The binder covered a surface made mostly of loops on 50S ribosomal protein L16 arginine hydroxylase from Pseudomonadota. Proline and phenylalanine rings lay along one long loop, among exposed backbone groups and acidic side chains, and neighbouring helices, strands and loops completed the site.

Target sequence: MGNQVLGSLGIKTFLQHYWQKKAHLFQQTVPDFLGFLTAKEIKQLATQKDVQSRLVIRQGKNYTLNHGPFRPIDLKGLGNKNWTLLIQSLNHWLPEADSLLQDFRFIPYARLDDIMVSYATPGGGVGPHYDHYDVFLLQGYGVRRWQIANTEDLAIRPNQSLKLLQRFKAQQTWDLEAGDMLYLPPKWAHHGIAQTECFTYSIGFRAPTYQEWVNAMLDYLRDEFQIEGNYTDPNLKEQRHPAKLPDELIDQVYAITQKIKWGKKDIANMVGRYLSEPKPHVFFDPEFEPVSLLQFSQHWAKYGLRLDAKTQILFHQAHFFINGEKLTPPINCFPLLTKLADHKILSPMEKSKQPKELTLLLHEWYTQGWLHLG

The starting design was a 71-residue minibinder with two helices joined by a loop.

Starting sequence: GPLEEFELVWNRNTKQFEKFAADLYRQYLKDAKAGKPLALEIYEPELGRQYALFADRQERLYEKQMAAVRK

Predicted structure:
């Protein structure tokens, strides 16, 4: 399943020499790609409450940031230079963008984040910056100049709404045209300057901090461990210092906390739940008038099934993790569930071949808005 | 049933917002302790935006459920 987006370089070479290591320019590896949106359409998306949008206006070296949703009047007065409109998680709203994100599945889904689209007028951009994660910058319609630097000096300007580099000196510069793509590993400084009206599609990746992993593990422990009983001190002695913590109290608490034991299986469960968890701004629309299980089965047989674009599903060994929830299905469900997890769809399947327990599970996901009839 | 599915989704959305709010507050406290200027001025608008989105979503979810029940 090689991926055409990397062109002749190929997946093996890219992973071995570039991923997390070195920037790379892919010239015309996505030929004929212009993108999925017109200027009118991205502006329309930016007015919608459920769509995460941002507007960045450049004045000289200064940038201002405003968060959507925007009123149409806010977008009409912008003029034709020095601004950028960004839509986060475009793959949630456009099937074509979701399909593009899946072209990067040579990286585990656990590391994929989303596609952000930017629409910029000449002179627009978000300023020189760096990220702690990998990114592919796919050029659509128009031309954007990209300047990059692998530098130790990553100091950030104080008191800015955007995280902007205090100093930036380009080491490499290219004008990317439609169908060109630039890969950047973490901490490579970059500055994109629209040369024309243009669109850029950023394929982003997840890089949780170690502290975020520790926080997620603490949440897991709080949720998964139940220890019964109350503090007791039937042998309490007379105290001379009422504000002193008794050593016996500390000893009893220590003994209780020592009952909390975990292994790598707990880590795998925590990771699977955390990485499949929807982001805070992601919501699902349940089916308020769901079809019956029989009707669901009949529709599956005729049209197949598909995950909602916002659904995140992962698996490890016998466990599946969907939208932050863990389940351990019967073994006979694994072949179809792994297909669904990997490909986001299930093909039509005769009712007699549909595993009963799986059909019940998928109908439940359908009613919650996590999965749809095909 | 349909009421059980509504309550499940309602509760998941609420837990999602509560987790966000708690994590955001913890980050604010770390930033403030580190002496980062304007820590509160970053925190308050971000919390406000997410709360507005969450509240609107829960209101829409409740209104749709009540319309379905009335049928």
């Amino acid at each position: 399943m090689g991926n055409q987006v990397l062109g002749s370089l190929g997946i093996k070479t890219f992973l071995q020499h570039y991923w997390q290591k070195k920037a790379h320019l892919f010239q015309q590896t996505v030929p004929d790609f212009l993108g999925f949106l017109t200027a009118k359409e991205i502006k329309q998306l930016a007015t919608q409450k459920d769509v995460q949008s941002r507007l960045v206006i450049r004045q000289g070296k200064n940038y201002t940031l405003n968060h959507g949703p925007f009123r149409p009047i806010d977008l009409k007065g912008l003029g034709n230079k020095n601004w950028t409109l960004l839509i986060q998680s475009l793959n949630h709203w456009l099937p074509e963008a979701d399909s593009l994100l899946q072209d990067f599945r040579f990286i585990p889904y656990a590391r994929l984040d989303d596609i952000m689209v930017s629409y910029a007028t000449p002179g627009g951009g978000v300023g020189p910056h760096y990220d702690h994660y990998d990114v592919f910058l796919l050029q659509g319609y128009g031309v954007r100049r990209w300047q990059i630097a692998n530098t130790e000096d990553l100091a950030i300007r104080p008191n800015q709404s955007l995280k902007l580099l205090q100093r930036f000196k380009a080491q490499q510069t290219w004008d990317l045209e439609a169908g060109d793509m630039l890969y950047l590993p973490p901490k490579w400084a970059h500055h994109g300057i629209a040369q024309t009206e243009c669109f850029t599609y950023s394929i982003g990746f997840r890089a949780p901090t170690y502290q975020e992993w520790v926080n997620a593990m603490l949440d897991y422990l709080r949720d998964e461990f139940q220890i019964e009983g109350n503090y007791t001190d039937p042998n309490l002695k007379e105290q001379r210092h009422p504000a002193k913590l008794p050593d016996e109290l500390i000893d009893q608490v220590y003994a209780i906390t020592q009952k909390i034991k975990w292994g790598k299986k707990d880590i795998a469960n925590m990771v699977g739940r955390y990485l499949s968890e929807p982001k805070p701004h992601v919501f699902f629309d349940p089916e308020f008038e769901p079809v019956s299980l029989l009707q669901f089965s009949q529709h599956w047989a005729k049209y197949g099934l598909r995950l909602d674009a916002k659904t995140q599903i992962l698996f490890h060994q016998a466990h599946f993790f969907i939208n932050g929830e863990k389940l351990t299905p019967p073994i006979n469900c694994f072949p179809l569930l792994t297909k669904l997890a990997d490909h986001k769809i299930l093909s039509p399947m005769e009712k007699s071949k549909q595993p009963k327990e799986l059909t019940l599970l998928l109908h439940e996901w359908y009613t919650q808005g996590w999965l749809h009839l095909g | 049933g349909p009421l059980e599915e509504f309550e499940l989704v309602w509760n998941r959305n609420t837990k999602q917002f509560e987790k966000f709010a708690a994590d955001l507050y913890r980050q604010y406290l770390k930033d403030a302790k580190a002496g980062k200027p304007l820590a509160l001025e970053i925190y308050e608008p971000e919390l406000g935006r997410q709360y507005a989105l969450f509240a609107d979503r829960q209101e829409r979810l409740y209104e749709k459920q009540m319309a379905a029940v009335r049928k």

Every structure and outcome described here is a computational prediction, with no experimental measurement behind it. Each variant was made from the best design so far and compared with it, and all mutations were in the binder.

## Variant 1: p.Lys15Asn and p.Lys64Tyr

The pair p.Lys15Asn and p.Lys64Tyr ranked worse than the start. Lys15, in the binder's first helix, had no lasting contact with the target, while Lys64, in the second, lay against target Phe288. The variant could not be placed reliably, so neither mutation could be singled out.

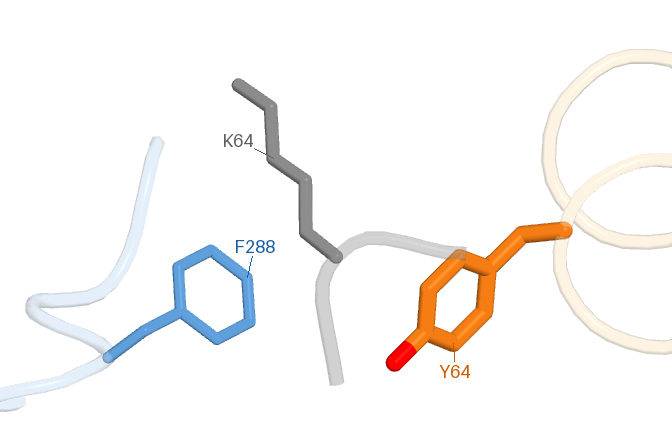
The p.Lys64Tyr mutation overlaid on the earlier design's pose, with the old side chain in gray, the new in orange and target Phe288 in blue. Only one of the repeated predictions is pictured each time, with dashes for its possible hydrogen bonds; the text counts only contacts that most of the models share.

## Variant 2: p.Gln50Val and p.Leu61Arg

Computed binding went down with p.Gln50Val and p.Leu61Arg, both in the second helix. Gln50 had hydrogen-bonded to the backbone of target Pro280, and Leu61 had rested on target Pro286 and Phe288. The new binding geometry was uncertain, but either change could have hurt: valine's side chain cannot hydrogen-bond, and arginine brings charge to a nonpolar patch.

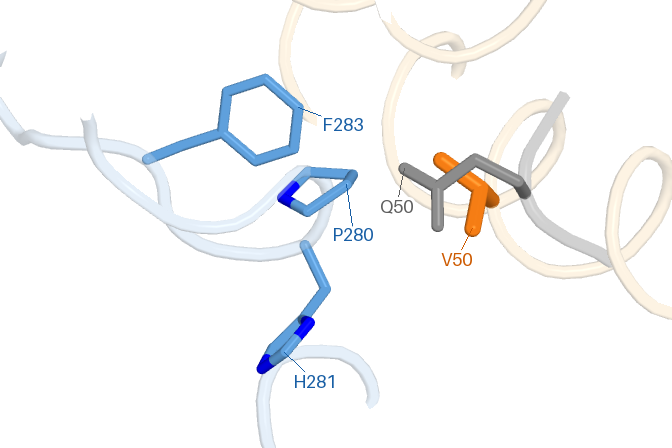
The p.Gln50Val mutation beside target Pro280, His281 and Phe283.

## Variant 3: p.Gln16Trp

On its own, p.Gln16Trp was disfavored by the calculation. From the binder's first helix, Gln16 had hydrogen-bonded to the target backbone at Lys279, Pro280 and Val282. No dependable arrangement emerged with tryptophan, whose bulky ring probably could not replace a slim amide that both donates and accepts hydrogen bonds.

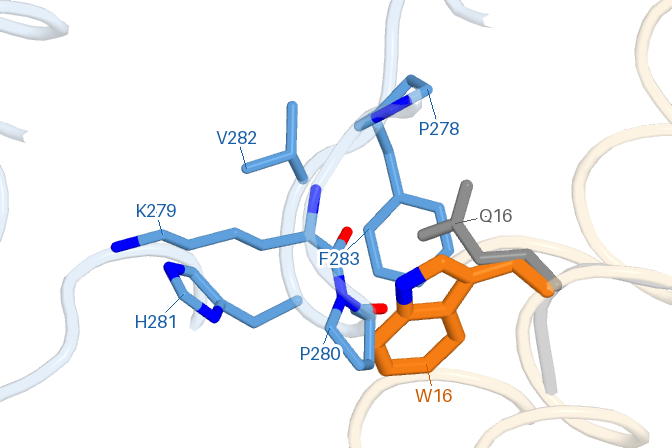
The p.Gln16Trp mutation overlaid on the earlier pose, along target Pro278 through Phe283.

## Variant 4: p.Pro37Gly and p.Arg57Val

With p.Pro37Gly and p.Arg57Val, the modelled interface improved greatly, and both were carried forward. In the binder's connecting loop, Pro37 had leaned on target Asn159, whereas Gly37 made a backbone hydrogen bond to it. In the second helix, Val57 kept arginine's contact with target Phe283 but gave up its salt bridges to Asp50 and Asp285.

Elsewhere, binder Glu5 and Phe6 gained contact with target Phe288, and binder Leu38 with target Gln160, while binder Lys19 left target Glu277. A more flexible loop or a compact nonpolar side chain may have let the binder settle better, but their effects were not separated.

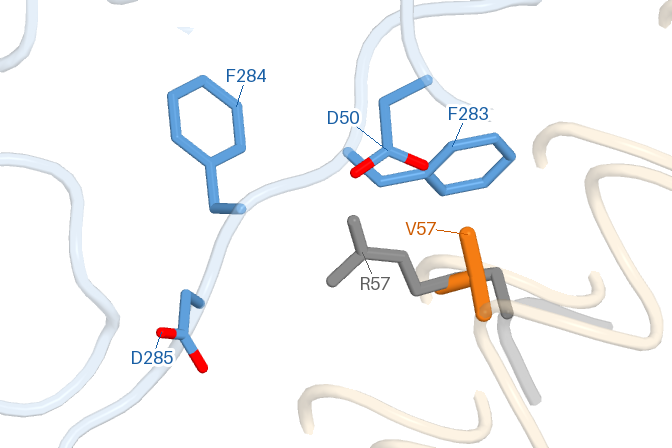
The p.Arg57Val mutation among target Asp50, Phe283, Phe284 and Asp285.

## Variant 5: p.Gln65Phe

The p.Gln65Phe variant was expected to be a stronger binder and became the best design so far. Both side chains, late in the second helix, lay against target Phe288, but an aromatic ring probably suited that partner better than a polar amide. Binder Glu5 and Lys71 also gained packing against target Gln368 and Glu289, respectively.

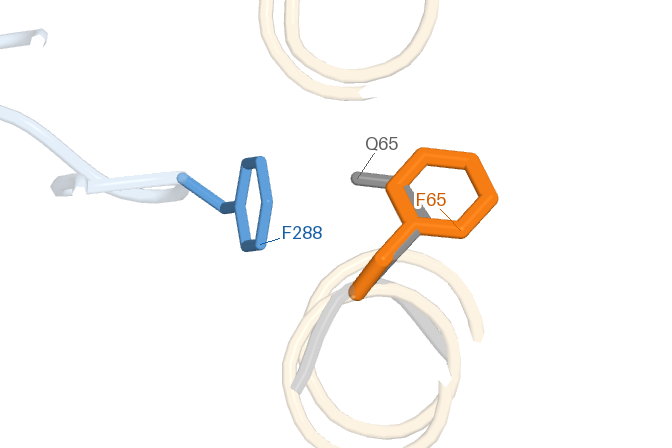
The p.Gln65Phe mutation next to target Phe288.

## Variant 6: p.Glu5Leu

Computed binding was essentially unchanged by p.Glu5Leu, and the variant was set aside. Early in the first helix, leucine kept glutamate's contacts with target Phe288, Thr367 and Gln368 and added Pro286. The extra nonpolar contact brought no evident benefit.

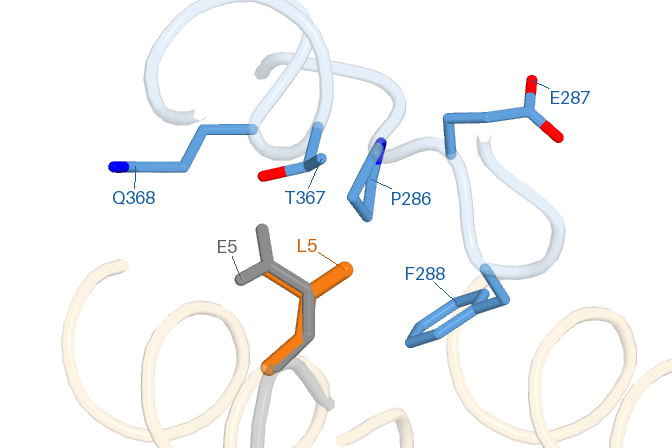
The p.Glu5Leu mutation with target Pro286, Phe288, Thr367 and Gln368.

## Variant 7: p.Arg12Leu and p.Arg49Gln

Combining p.Arg12Leu with p.Arg49Gln gave a design that ranked far worse. Arg12, in the binder's first helix, had formed a salt bridge with target Glu325, hydrogen-bonded to Gln368 and lain against Trp370. Arg49, in the second, had touched and hydrogen-bonded to target His67. Leucine cannot make arginine's polar bonds, a plausible cost, but with no trustworthy placement the blame could not be divided.

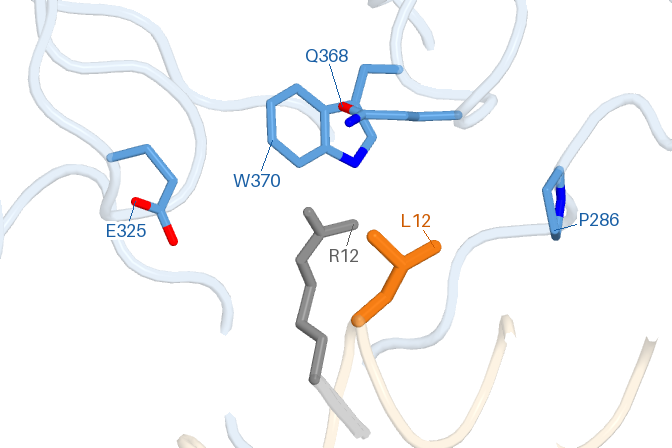
The p.Arg12Leu mutation amid target Pro286, Glu325, Gln368 and Trp370.

## Variant 8: p.Arg12Trp and p.Gln16Val

The calculation strongly disfavored p.Arg12Trp with p.Gln16Val and left the binder's position unresolved. Tryptophan lacks the charge that had paired with target Glu325, and valine lacks the amide that had held the target's loop backbone. Either loss may have mattered.

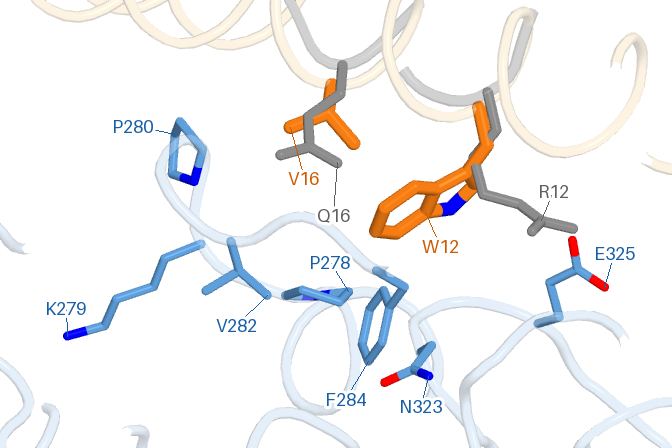
The p.Gln16Val and p.Arg12Trp mutations with target Lys279, Pro280, Val282 and Glu325.

## Variant 9: p.Gln16Ile and p.Leu61Gly

A much weaker binder was expected from p.Gln16Ile plus p.Leu61Gly, and no convincing complex was predicted. Isoleucine could not supply glutamine's hydrogen bonds, and glycine left no side chain to cover target Pro286 and Phe288. Every replacement of binder Gln16 had fared poorly, though only tryptophan was tried alone.

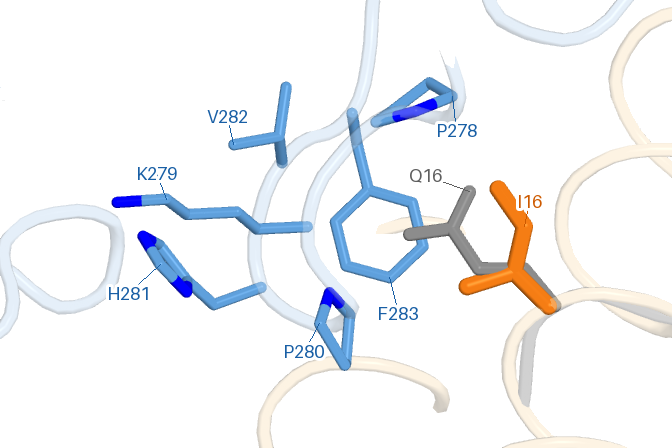
The p.Gln16Ile mutation overlaid on the earlier pose, beside target Pro278 through Phe283.

## Variant 10: p.Pro2Lys and p.Lys64Arg

The modelled interface deteriorated with p.Pro2Lys and p.Lys64Arg. At the start of the binder's first helix, Lys2 rested on target Phe288, which proline had only grazed. Binder Arg64 reproduced the contacts Lys64 had by then: a salt bridge to target Asp285, a hydrogen bond to the backbone of Pro286 and packing against Phe288. Binder Glu5 gained contact with target Pro286, and binder Lys71 lost packing against target Glu289. These small shifts did not clearly explain the decline.

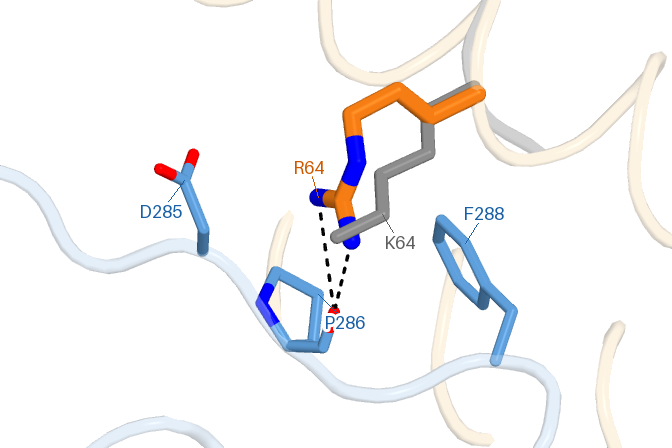
The p.Lys64Arg mutation facing target Asp285, Pro286 and Phe288.

## Variant 11: p.Phe20Ile

After the single mutation p.Phe20Ile, computed binding fell sharply. Isoleucine still reached target Pro280 from the first helix, but binder Gln16 lost its packing against that proline and binder Gln50 lost its hydrogen bond to it. Binder Glu5 also parted from target Gln368. The flat phenylalanine ring may have seated the proline for neighbouring contacts in a way a branched side chain could not.

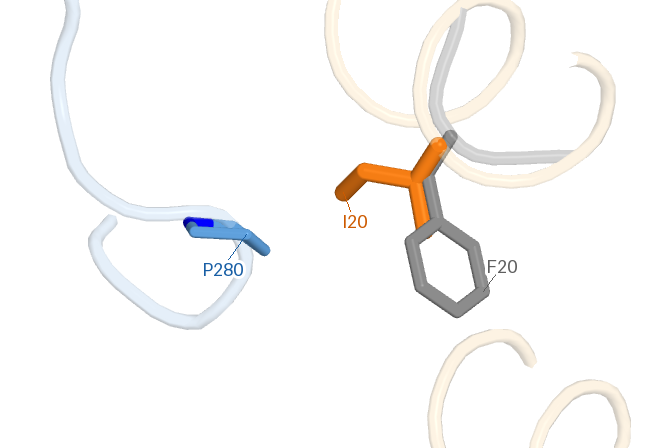
The p.Phe20Ile mutation beside target Pro280.

## Variant 12: p.Glu5Leu and p.Gln50Lys

Together, p.Glu5Leu and p.Gln50Lys ranked far worse, with no reliable fit to the target. Because p.Glu5Leu alone had been neutral, suspicion fell on binder Lys50. A longer, charged side chain was probably a poor substitute for the amide that had bonded to the backbone of target Pro280.

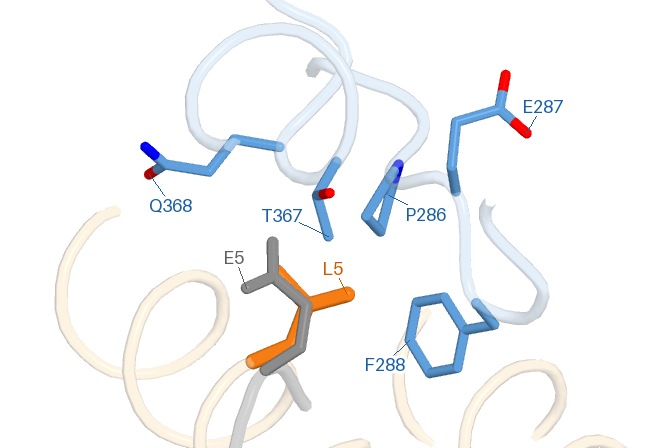
The p.Glu5Leu mutation near target Pro286, Phe288, Thr367 and Gln368.

## Variant 13: p.Pro2Lys

Alone, p.Pro2Lys ranked about level with the best design so far and was not kept. The lysine only brushed target Phe288 and Glu289. Binder Glu5 lost packing against target Thr367 and Gln368, as did binder Gln50 against target Pro280, at no apparent cost. This suggested that variant 10 had suffered from p.Lys64Arg or from the combination.

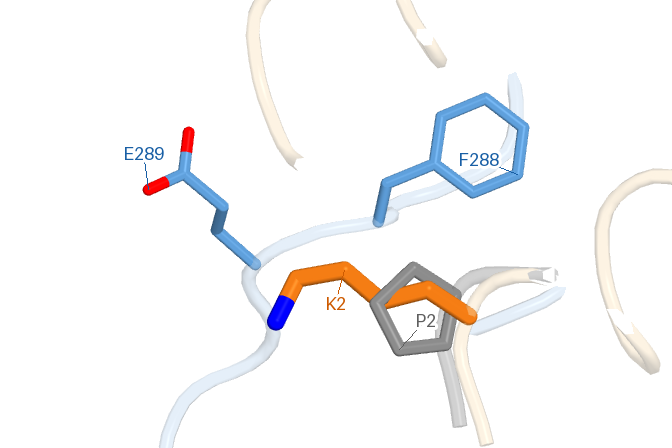
The p.Pro2Lys mutation with target Phe288 and Glu289.

## Variant 14: p.Glu5Leu and p.Pro45Asp

The calculation favored p.Glu5Leu with p.Pro45Asp, and both were kept. Binder Leu5 again added target Pro286 to its contacts. In the binder's second helix, Asp45 just skimmed target His67, whereas proline had made no consistent contact. Since leucine alone had been neutral, the gain likely came from p.Pro45Asp or the pairing. The contacts offered little explanation, though removing a proline may have steadied the helix.

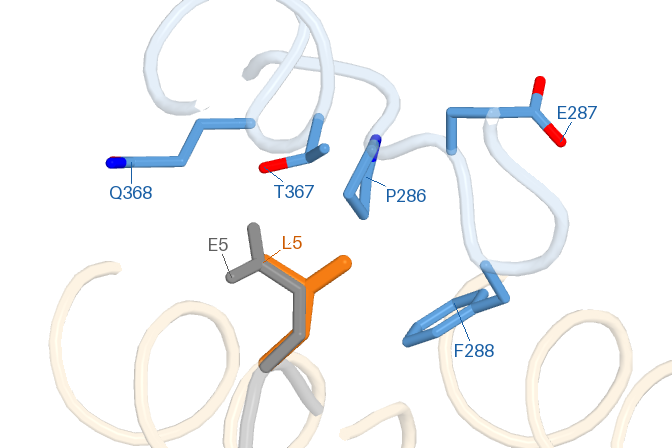
The p.Glu5Leu mutation alongside target Pro286, Phe288, Thr367 and Gln368.

## The final design and the target's preferences

Variant 14 was the best overall and ranked far better than the start. It carried p.Glu5Leu, p.Pro37Gly, p.Pro45Asp, p.Arg57Val and p.Gln65Phe, and its interface was predicted with confidence.

Final sequence: GPLELFELVWNRNTKQFEKFAADLYRQYLKDAKAGKGLALEIYEDELGRQYALFADVQERLYEKFMAAVRK

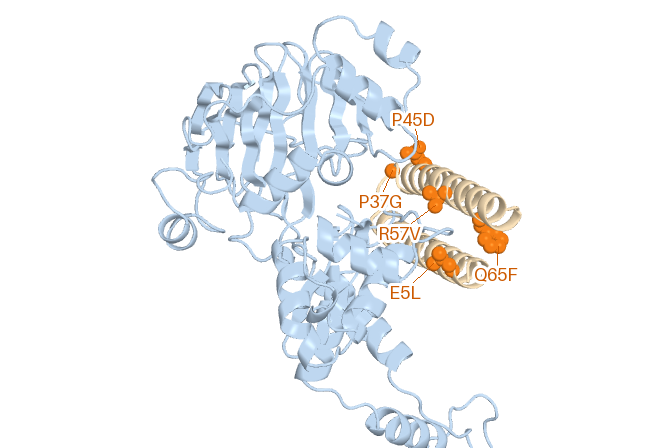
The whole final complex, with the target in pale blue, the binder in pale orange and side chains that differ from the start as orange spheres.

The predictions favored a binder that both covered the rings of the target's long loop and hydrogen-bonded to its backbone. Around target Pro280, that meant phenylalanine at binder position 20 and glutamines at 16 and 50. Around target Pro286 and Phe288, it meant nonpolar side chains such as binder Leu61 and Phe65. Binder Val57, against target Phe283, and Gly37, beside target Asn159, were favored as a pair, as were binder Leu5 and Asp45.

The best design also retained binder Arg12 and Lys64 opposite target Glu325 and Asp285, although neither was mutated alone. The calculations argued against replacing the backbone-binding glutamines, trading the ring at position 20 for a branched side chain and, less certainly, removing the charge at 12 or the nonpolar side chain at 61.